Biochemist: How does a nanobody grip a site made largely of loops, where aliphatic and aromatic side chains mix with polar groups and both kinds of charge? The target is a mammalian fibronectin type-II domain-containing protein.

Target sequence: LEVMRHLVGWVTLAVYICGLNAGISTERCIFPFTYGDTVYYSCISMNSDFAWCSLDSTFQGRWRYCTATDPPPCSFPFKFRGEMFYNCIKTGYVLNRTWCSLTDDYSKDKKWKQCSPL

Starting nanobody: QVQLQESGGGLVQAGGSLRLSCTTSGFTESYFIISWFRQAPGEEREFVGAINGNGDETDYADSVKGRFTISRDNAKNTFYLQMNSLKTEDTAVYYCARARRGYIAGEPLVWGQGTQVTVSS

Backbone model:
């Protein structure tokens, strides 16, 4: 019979190694993250048409587009042109893209962000 | 620092054509939106059209669809507004700008200085 390195030891190590995905393989944004020489605490749009975040604390090529709730988060509902909105809207924007206010009344401070396409 | 400069404005008769240029400098990113706006005396600025940095997405106001075309010259970092079948109603100062609402919060909107277009009857 082949004298195996007891599979218990190797299986335990392999299970432990597979388990190191606990924080990174969830596809959640990691904040803060480092991209280039800079640390970011919110989504960024460098080299992208839409805001994105790193899936690692130091960017290693794994990323996803940010959502309305990722920092800086949309404020829902928000007022725009006297009307209340509960999601990202196309009104007042271009290229068939959507946006949201970062505060409850866009007209007071004009703080906003582009929303992702999905 | 990002800078935008319009050129190519002038006087043109109705039915004529004119091409405006927007030259960009100081950009470190290749992904952005360039928009054209216009403002007639006593009016608010009106959206005319937009193009993304790659040049593969465009959008136009209904009032100019089919008459105006936005394009890009990658070699010169220059964006064009081709205006055909001009009407007296198209008389305005024309501005290019980075996309009005395509940025992360806190990024300033950057405007050009404007170029006058006058369409005579």
């Amino acid at each position: 019979l082949e004298v195996m390195r007891h599979l218990v030891g190797w299986v335990t190590l392999a299970v432990y190694i597979c388990g190191l995905n606990a924080g990174i393989s969830t596809e959640r944004c990691i904040f803060p993250f480092t991209y280039g020489d800079t640390v970011y605490y919110s989504c960024i749009s460098m080299n992208s048409d839409f805001a994105w975040c790193s899936l690692d604390s130091t960017f290693q090529g794994r990323w996803r587009y940010c959502t309305a709730t990722d920092p800086p988060p949309c404020s829902f509902p928000f007022k725009f042109r006297g009307e209340m909105f509960y999601n990202c809207i196309k009104t007042g924007y271009v290229l068939n893209r959507t946006w949201c206010s970062l505060t409850d009344d866009y007209s007071k401070d004009k703080k906003w962000k582009q929303c992702s396409p999905l | 620092q990002v800078q935008l400069q319009e050129s190519g404005g002038g006087l043109v008769q109705a039915g004529g054509s004119l091409r405006l240029s927007c030259t960009t400098s100081g950009f470190t990113e290749s992904y952005f939106i360039i928009s054209w706006f216009r403002q007639a005396p006593g009016e608010e600025r009106e959206f005319v059209g937009a193009i993304n940095g790659n040049g593969d997405e465009t959008d136009y106001a209904d009032s100019v669809k089919g008459r105006f075309t936005i394009s890009r010259d990658n070699a010169k970092n220059t964006f064009y507004l081709q205006m055909n079948s001009l009407k007296t109603e198209d008389t305005a100062v024309y501005y290019c700008a980075r996309a009005r609402r395509g940025y992360i919060a806190g990024e300033p909107l950057v405007w050009g200085q404007g170029t006058q277009v006058t369409v005579s009857s």

Structural biologist: It has to cover nonpolar surface without leaving polar groups unpartnered. All structures and binding effects here are computed, not measured. Numbering runs sequentially along each chain, without an antibody scheme.

At the start, binder Ile33 in CDR1, Phe47 in the framework and Ala50 in CDR2 gather around the target's Val94–Leu95 loop. Binder Tyr31 lies against a polar target loop, Asn47–Ser48–Asp49.

Biochemist: What happens with p.Glu57Trp and p.Thr58Phe in CDR2, plus p.Arg101Ile in CDR3?

Structural biologist: Computed binding goes down sharply. Binder Glu57 forms a salt bridge with target Arg97, although it also sits near the like-charged Asp49. Tryptophan removes both attraction and repulsion. Binder Thr58 and Arg101 have little or no contact to lose, but the variant has no reliable pose, so the cause stays open.

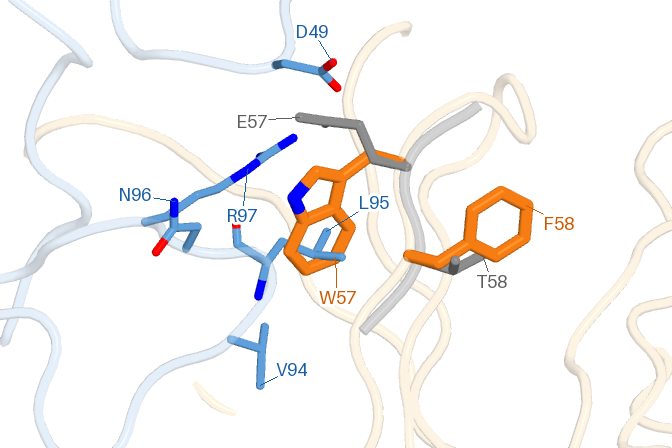
Edits p.Glu57Trp and p.Thr58Phe on the earlier pose near target Asp49, Leu95 and Arg97, with old side chains gray, new ones orange and target residues blue. Only one of the repeated predictions is pictured each time, with dashes for its possible hydrogen bonds; some don't hold up in repeat predictions, and the text doesn't count them.

Biochemist: And p.Tyr31Arg with p.Ala50Leu, again from the start?

Structural biologist: Computed binding falls a long way, and the model cannot place the nanobody with confidence. A flexible cation replaces the ring lying on the target's polar loop, while leucine may crowd target Val94 and Leu95 where alanine fits.

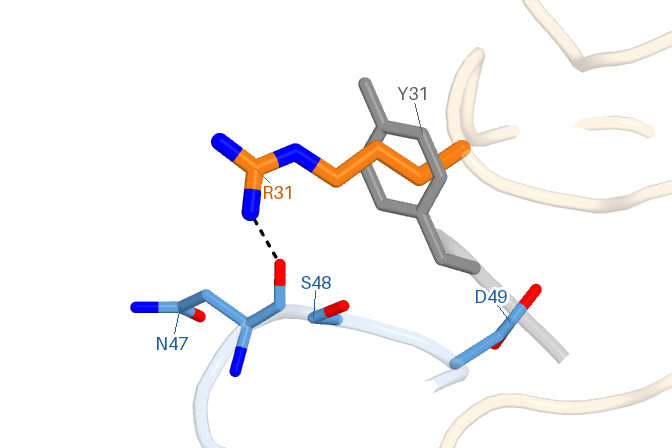
Edit p.Tyr31Arg beside target Asn47, Ser48 and Asp49.

Biochemist: What about p.Ile33Tyr, p.Glu57Asp and p.Gly102Ile?

Structural biologist: They bring a large drop in computed binding, with no dependable pose. Aspartate keeps the charge but may fall short of target Arg97. Tyrosine adds bulk against the target's Val94–Leu95 loop, and isoleucine adds it where CDR3's glycine grazes target Trp112 and Gln114.

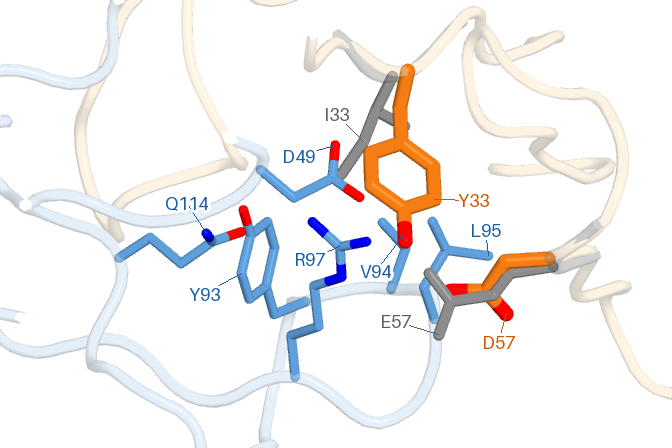
Edits p.Ile33Tyr and p.Glu57Asp on the earlier pose, near target Asp49, Val94, Leu95 and Arg97.

Biochemist: How do p.Ile33Val and p.Ile104Val fare?

Structural biologist: Computed binding goes up greatly, making this the current lead. The pose shifts, and binder Val33 keeps only Leu95 of its predecessor's target partners. In CDR3, Ile104 merely brushes target Trp112, whereas Val104 nestles among target Phe80, Tyr93, Trp99, Tyr106 and Trp112. Binder Tyr103 also gains packing against target Val94, and binder Glu107 a hydrogen bond to target Tyr106. Burying a hydrophobic side chain in that aromatic pocket plausibly helps, but neither edit is tested alone.

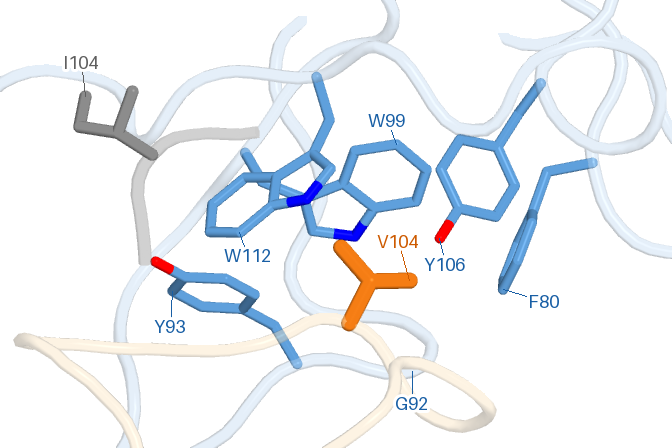
Edit p.Ile104Val among target Phe80, Tyr93, Trp99, Tyr106 and Trp112, with the old binder laid onto the new pose.

Biochemist: From that lead, what do p.Thr58Asp, p.Asp59Met and p.Gly102Phe do?

Structural biologist: They send computed binding far down and leave the pose uncertain. Binder Asp59 hydrogen-bonds to the backbone of target Leu95, a role methionine is poorly suited to. Phenylalanine may also lack room where the glycine skims target Tyr93, Val94, Trp112 and Gln114.

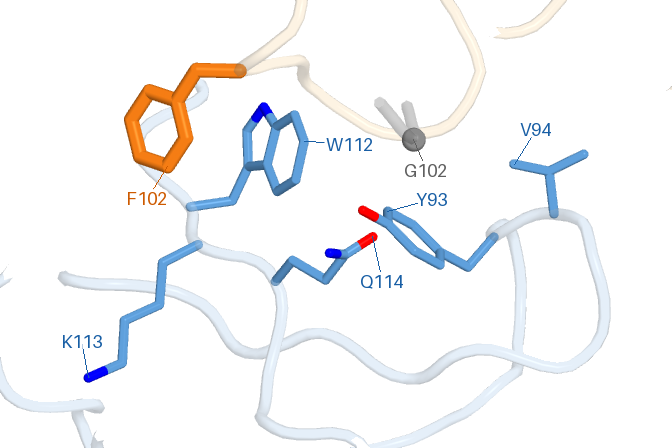
Edit p.Gly102Phe on the earlier pose, near target Tyr93, Val94, Trp112 and Gln114.

Biochemist: And the step with p.Glu57Tyr, p.Val104Met and p.Ala105His?

Structural biologist: Computed binding drops steeply. Tyrosine cannot form the salt bridge to target Arg97, and methionine is longer and more flexible than the valine in the pocket. Histidine might disturb the backbone hydrogen bond between binder Ala105 and target Gly92. Without a trustworthy pose, these explanations remain inferences.

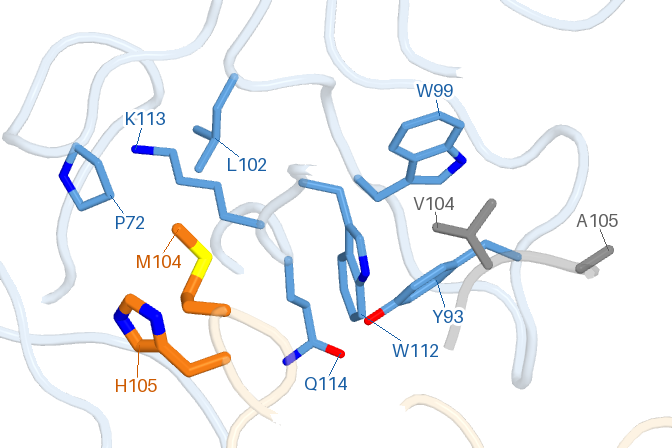
Edits p.Val104Met and p.Ala105His on the earlier pose, near target Tyr93, Trp99 and Trp112.

Biochemist: What of p.Tyr31Ala, p.Ala50Ile and p.Arg101Ser?

Structural biologist: Computed binding is much lower, and no clear placement emerges. Two edits trim side chains that touch the target, the tyrosine on its polar loop and the arginine on its Ser45. The third puts a branched group against target Leu95, so lost packing and crowding may both contribute.

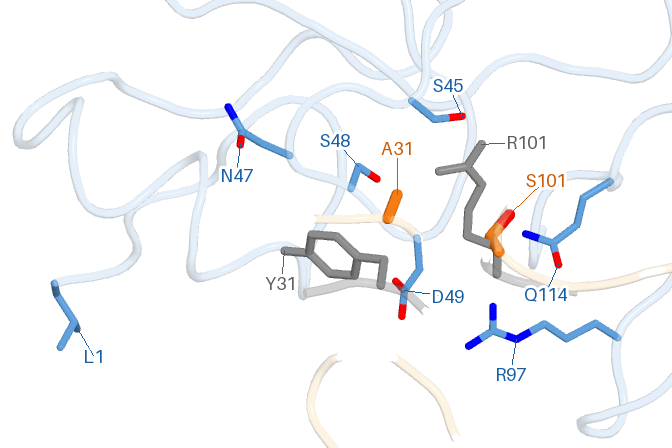
Edits p.Arg101Ser and p.Tyr31Ala with target Ser45, Asn47, Ser48 and Asp49.

Biochemist: Suppose p.Tyr31Asn is paired with p.Glu57Tyr.

Structural biologist: Then computed binding goes down heavily. In a shifted pose, binder Asn31 has no lasting contact, and Tyr57 packs against and hydrogen-bonds to target Arg97 in place of the salt bridge. Binder Asp59 lets go of target Leu95, and binder Phe47 moves from target Val94 to Asn96. A new hydrogen bond from binder Ser35 to the target's Val94 backbone apparently cannot compensate.

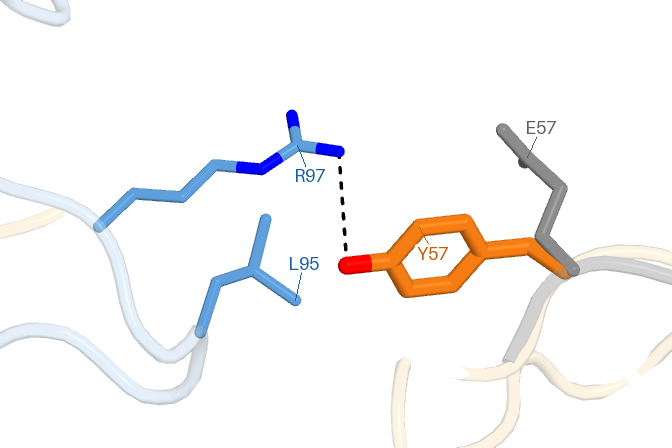
Edit p.Glu57Tyr near target Leu95 and Arg97, with the old binder laid onto the new pose.

Biochemist: What comes of p.Ala50Leu with p.Arg101Gln?

Structural biologist: A large fall in computed binding, with the pose unresolved. Glutamine removes a charge beside target Ser45, and leucine again enlarges the side chain facing target Leu95. The recurring losses suggest little room at binder position 50, though other edits always accompany them.

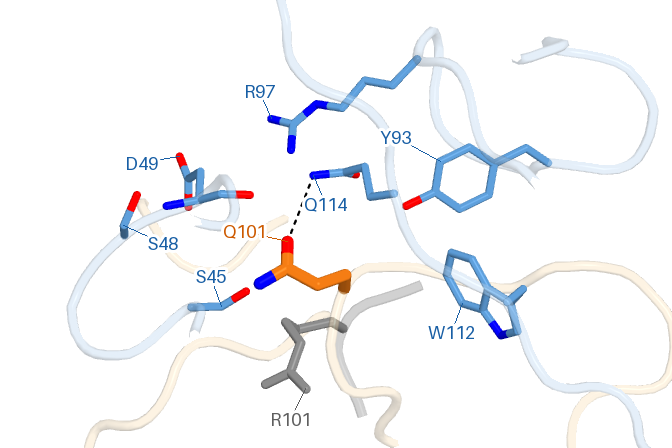
Edit p.Arg101Gln near target Ser45, Asp49 and Gln114.

Biochemist: Within CDR3, how about p.Gly102Leu, p.Val104Pro and p.Ala105Gly?

Structural biologist: Computed binding sinks far below the current lead's. Proline constrains the backbone where valine fills the aromatic pocket, glycine loosens it opposite target Gly92, and leucine adds bulk. The loop probably changes shape, although there is no credible pose to show it.

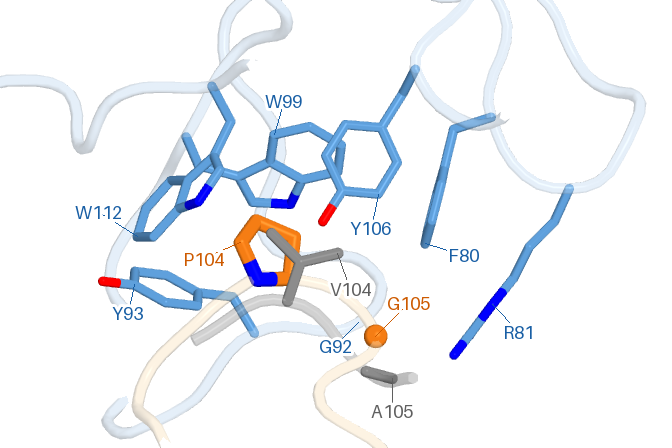
Edits p.Val104Pro and p.Ala105Gly with target Phe80, Gly92, Tyr93 and Trp112.

Biochemist: And p.Gly102Asn, p.Ala105Pro and p.Pro108Gly?

Structural biologist: These take computed binding sharply down, with no settled pose. Proline lacks an amide hydrogen, so it could break the backbone pairing of binder Ala105 with target Gly92. Binder Pro108 has no stable contact, so any effect there is presumably through loop shape.

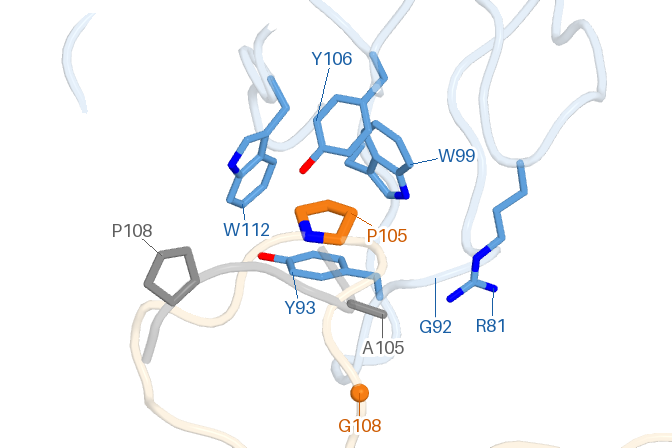
Edits p.Ala105Pro and p.Pro108Gly near target Gly92, Tyr93 and Tyr106.

Biochemist: What do p.Val33Met and p.Ala50Tyr give?

Structural biologist: Much lower computed binding. Both original side chains are small and rest on target Leu95. Enlarging them together may fill the space that leucine occupies, though the variant's placement is too uncertain to confirm a clash.

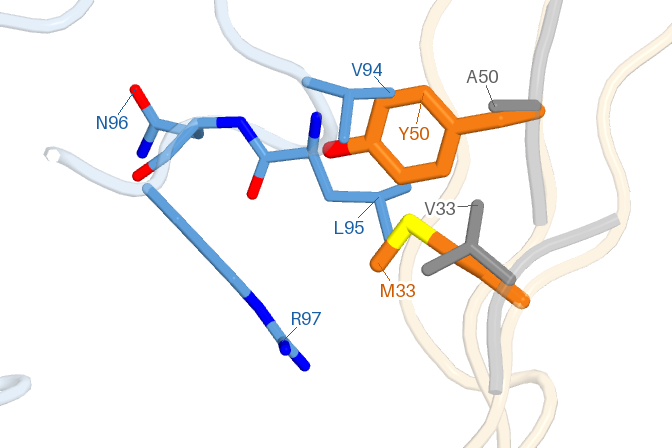
Edits p.Val33Met and p.Ala50Tyr on the earlier pose, beside target Val94, Leu95 and Arg97.

Biochemist: How about p.Ala99Ser, p.Arg101Phe and p.Val104Ile?

Structural biologist: Computed binding goes up, and all three pass into the current lead. Binder Phe101 keeps the contact with target Ser45 and reaches Gln114, while binder Ile104 meets the same aromatics as valine. Binder Ser99 has no consistent contact. Hydrogen bonds appear from binder Arg100 to the backbone of target Ser45 and Ser48, and between the binder's Gly102 backbone and target Tyr93, although binder Ala105 loses its packing on target Gly92. CDR3 seems better seated, but the credit belongs to the set.

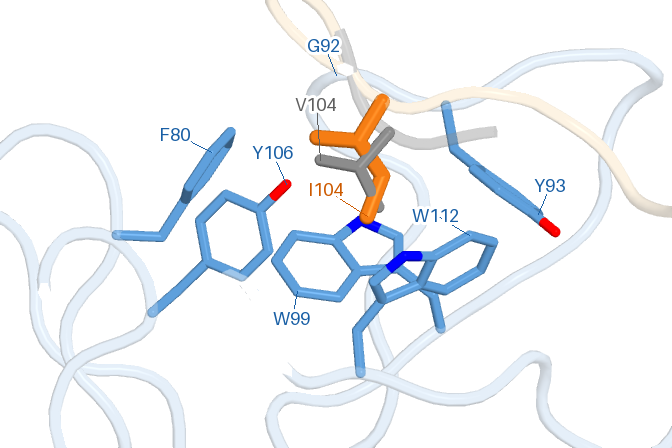
Edit p.Val104Ile among target Phe80, Tyr93, Trp99, Tyr106 and Trp112.

Biochemist: On that background, what about p.Ile34Leu, p.Gly102Ala and p.Pro108Gly?

Structural biologist: Computed binding falls steeply, and the pose becomes unreliable. Of these binder residues, only Gly102 steadily engages the target, at Tyr93. Even a methyl group may be too much there, though the other edits could alter the nanobody's own structure.

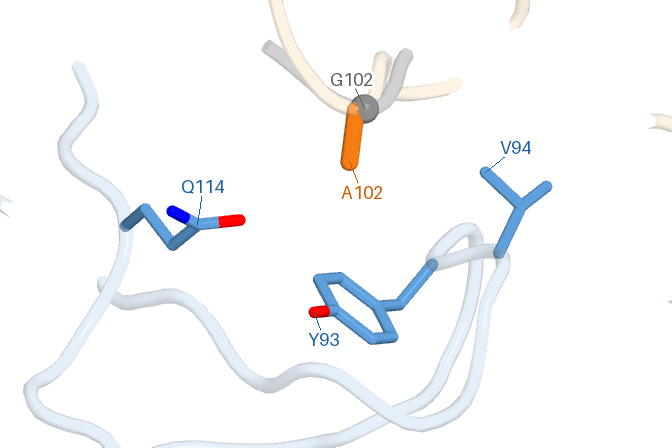
Edit p.Gly102Ala beside target Tyr93, Val94 and Gln114.

Biochemist: And p.Ile51Leu, p.Asp59Leu and p.Tyr103Arg?

Structural biologist: The loss in computed binding is large, with no convincing pose. Leucine's side chain cannot replace aspartate's hydrogen bond to target Leu95, and arginine brings charge where a ring covers nonpolar target Val94. Binder Ile51 has only a glancing contact to lose.

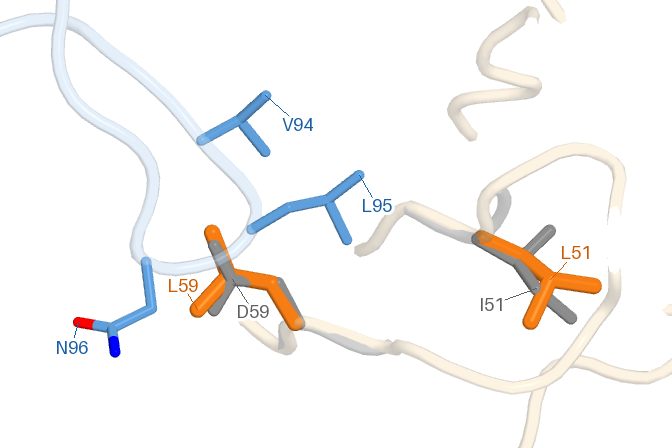
Edits p.Asp59Leu and p.Ile51Leu on the earlier pose, near target Val94, Leu95 and Asn96.

Biochemist: What happens with p.Phe101Arg and p.Ile104Val?

Structural biologist: Computed binding goes down a great deal. Binder Arg101 gains a salt bridge with target Asp49 and hydrogen bonds to that loop's backbone, and binder Val104 stays in the pocket. However, binder Arg100 loses its bonds to target Ser45 and Ser48, and binder Ala50 leaves target Leu95. An attractive new salt bridge need not mean a better interface. Since the binder keeps Ser99, that edit alone does not appear to sustain the earlier gain.

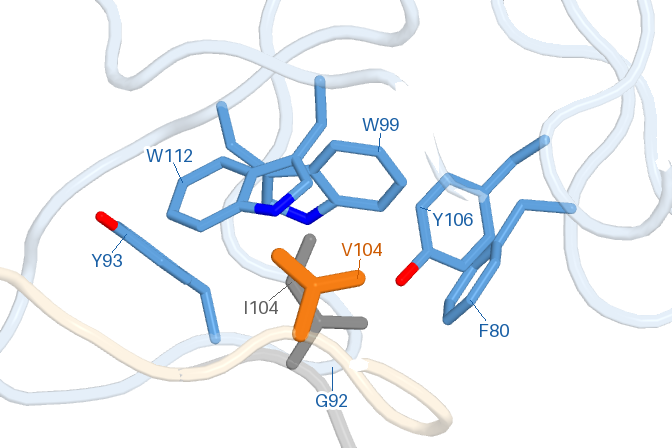
Edit p.Ile104Val with target Phe80, Tyr93, Trp99, Tyr106 and Trp112.

Biochemist: What about p.Gly102Leu, p.Ile104Pro and p.Ala105Pro?

Structural biologist: Computed binding drops far, and the model finds no firm placement. This stretch fills the pocket and makes backbone hydrogen bonds to target Tyr93 and Gly92. Consecutive prolines and a bulky replacement for glycine probably distort it.

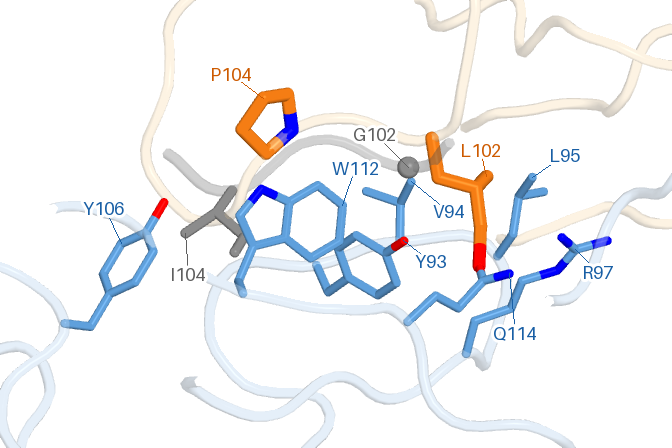
Edits p.Ile104Pro and p.Gly102Leu near target Tyr93, Val94, Tyr106 and Trp112.

Biochemist: Which design ranks highest overall?

Structural biologist: The current lead, which differs from the start by p.Ile33Val, p.Ala99Ser and p.Arg101Phe, with position 104 back at isoleucine. Its computed binding is far above the start's, and its interface is predicted with moderate confidence.

Its sequence: QVQLQESGGGLVQAGGSLRLSCTTSGFTESYFVISWFRQAPGEEREFVGAINGNGDETDYADSVKGRFTISRDNAKNTFYLQMNSLKTEDTAVYYCARSRFGYIAGEPLVWGQGTQVTVSS

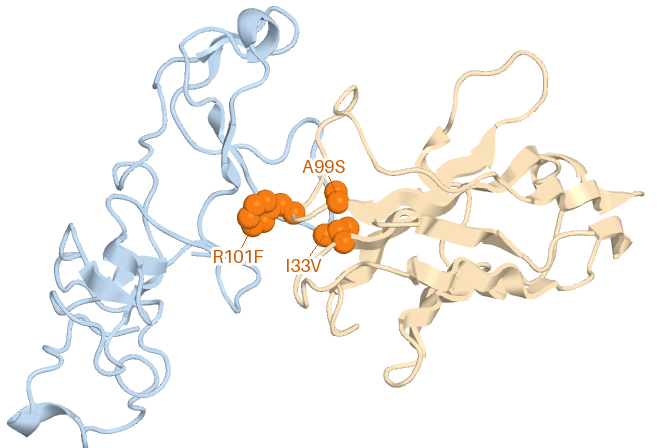
The whole final complex, with the target pale blue, the binder pale orange and side chains that differ from the start as orange spheres.

Biochemist: So what does this target want from a binder?

Structural biologist: The predictions favor a branched aliphatic side chain at binder position 104, seated in the aromatic pocket. Both valine and isoleucine fit, but isoleucine hardly reaches it in the starting design, so the surrounding residues seem to matter. Alongside, they favor Gly102 and Ala105 for backbone hydrogen bonds, and Phe101 with Arg100 to engage the region around target Ser45.

Around target Val94 and Leu95, they favor small nonpolar binder residues, Val33 and Ala50, flanked by the rings of Phe47 and Tyr103. The preferred polar contacts pair binder Tyr31 with the target's Asn47–Asp49 loop, binder Glu57 with target Arg97, and binder Asp59 with the target's Leu95 backbone.

They disfavor bulk at binder positions 33 and 50, replacing Gly102, proline at 104 or 105, and giving up Tyr31 or either CDR2 acid. Because every step combines edits, these are patterns across variants rather than isolated effects.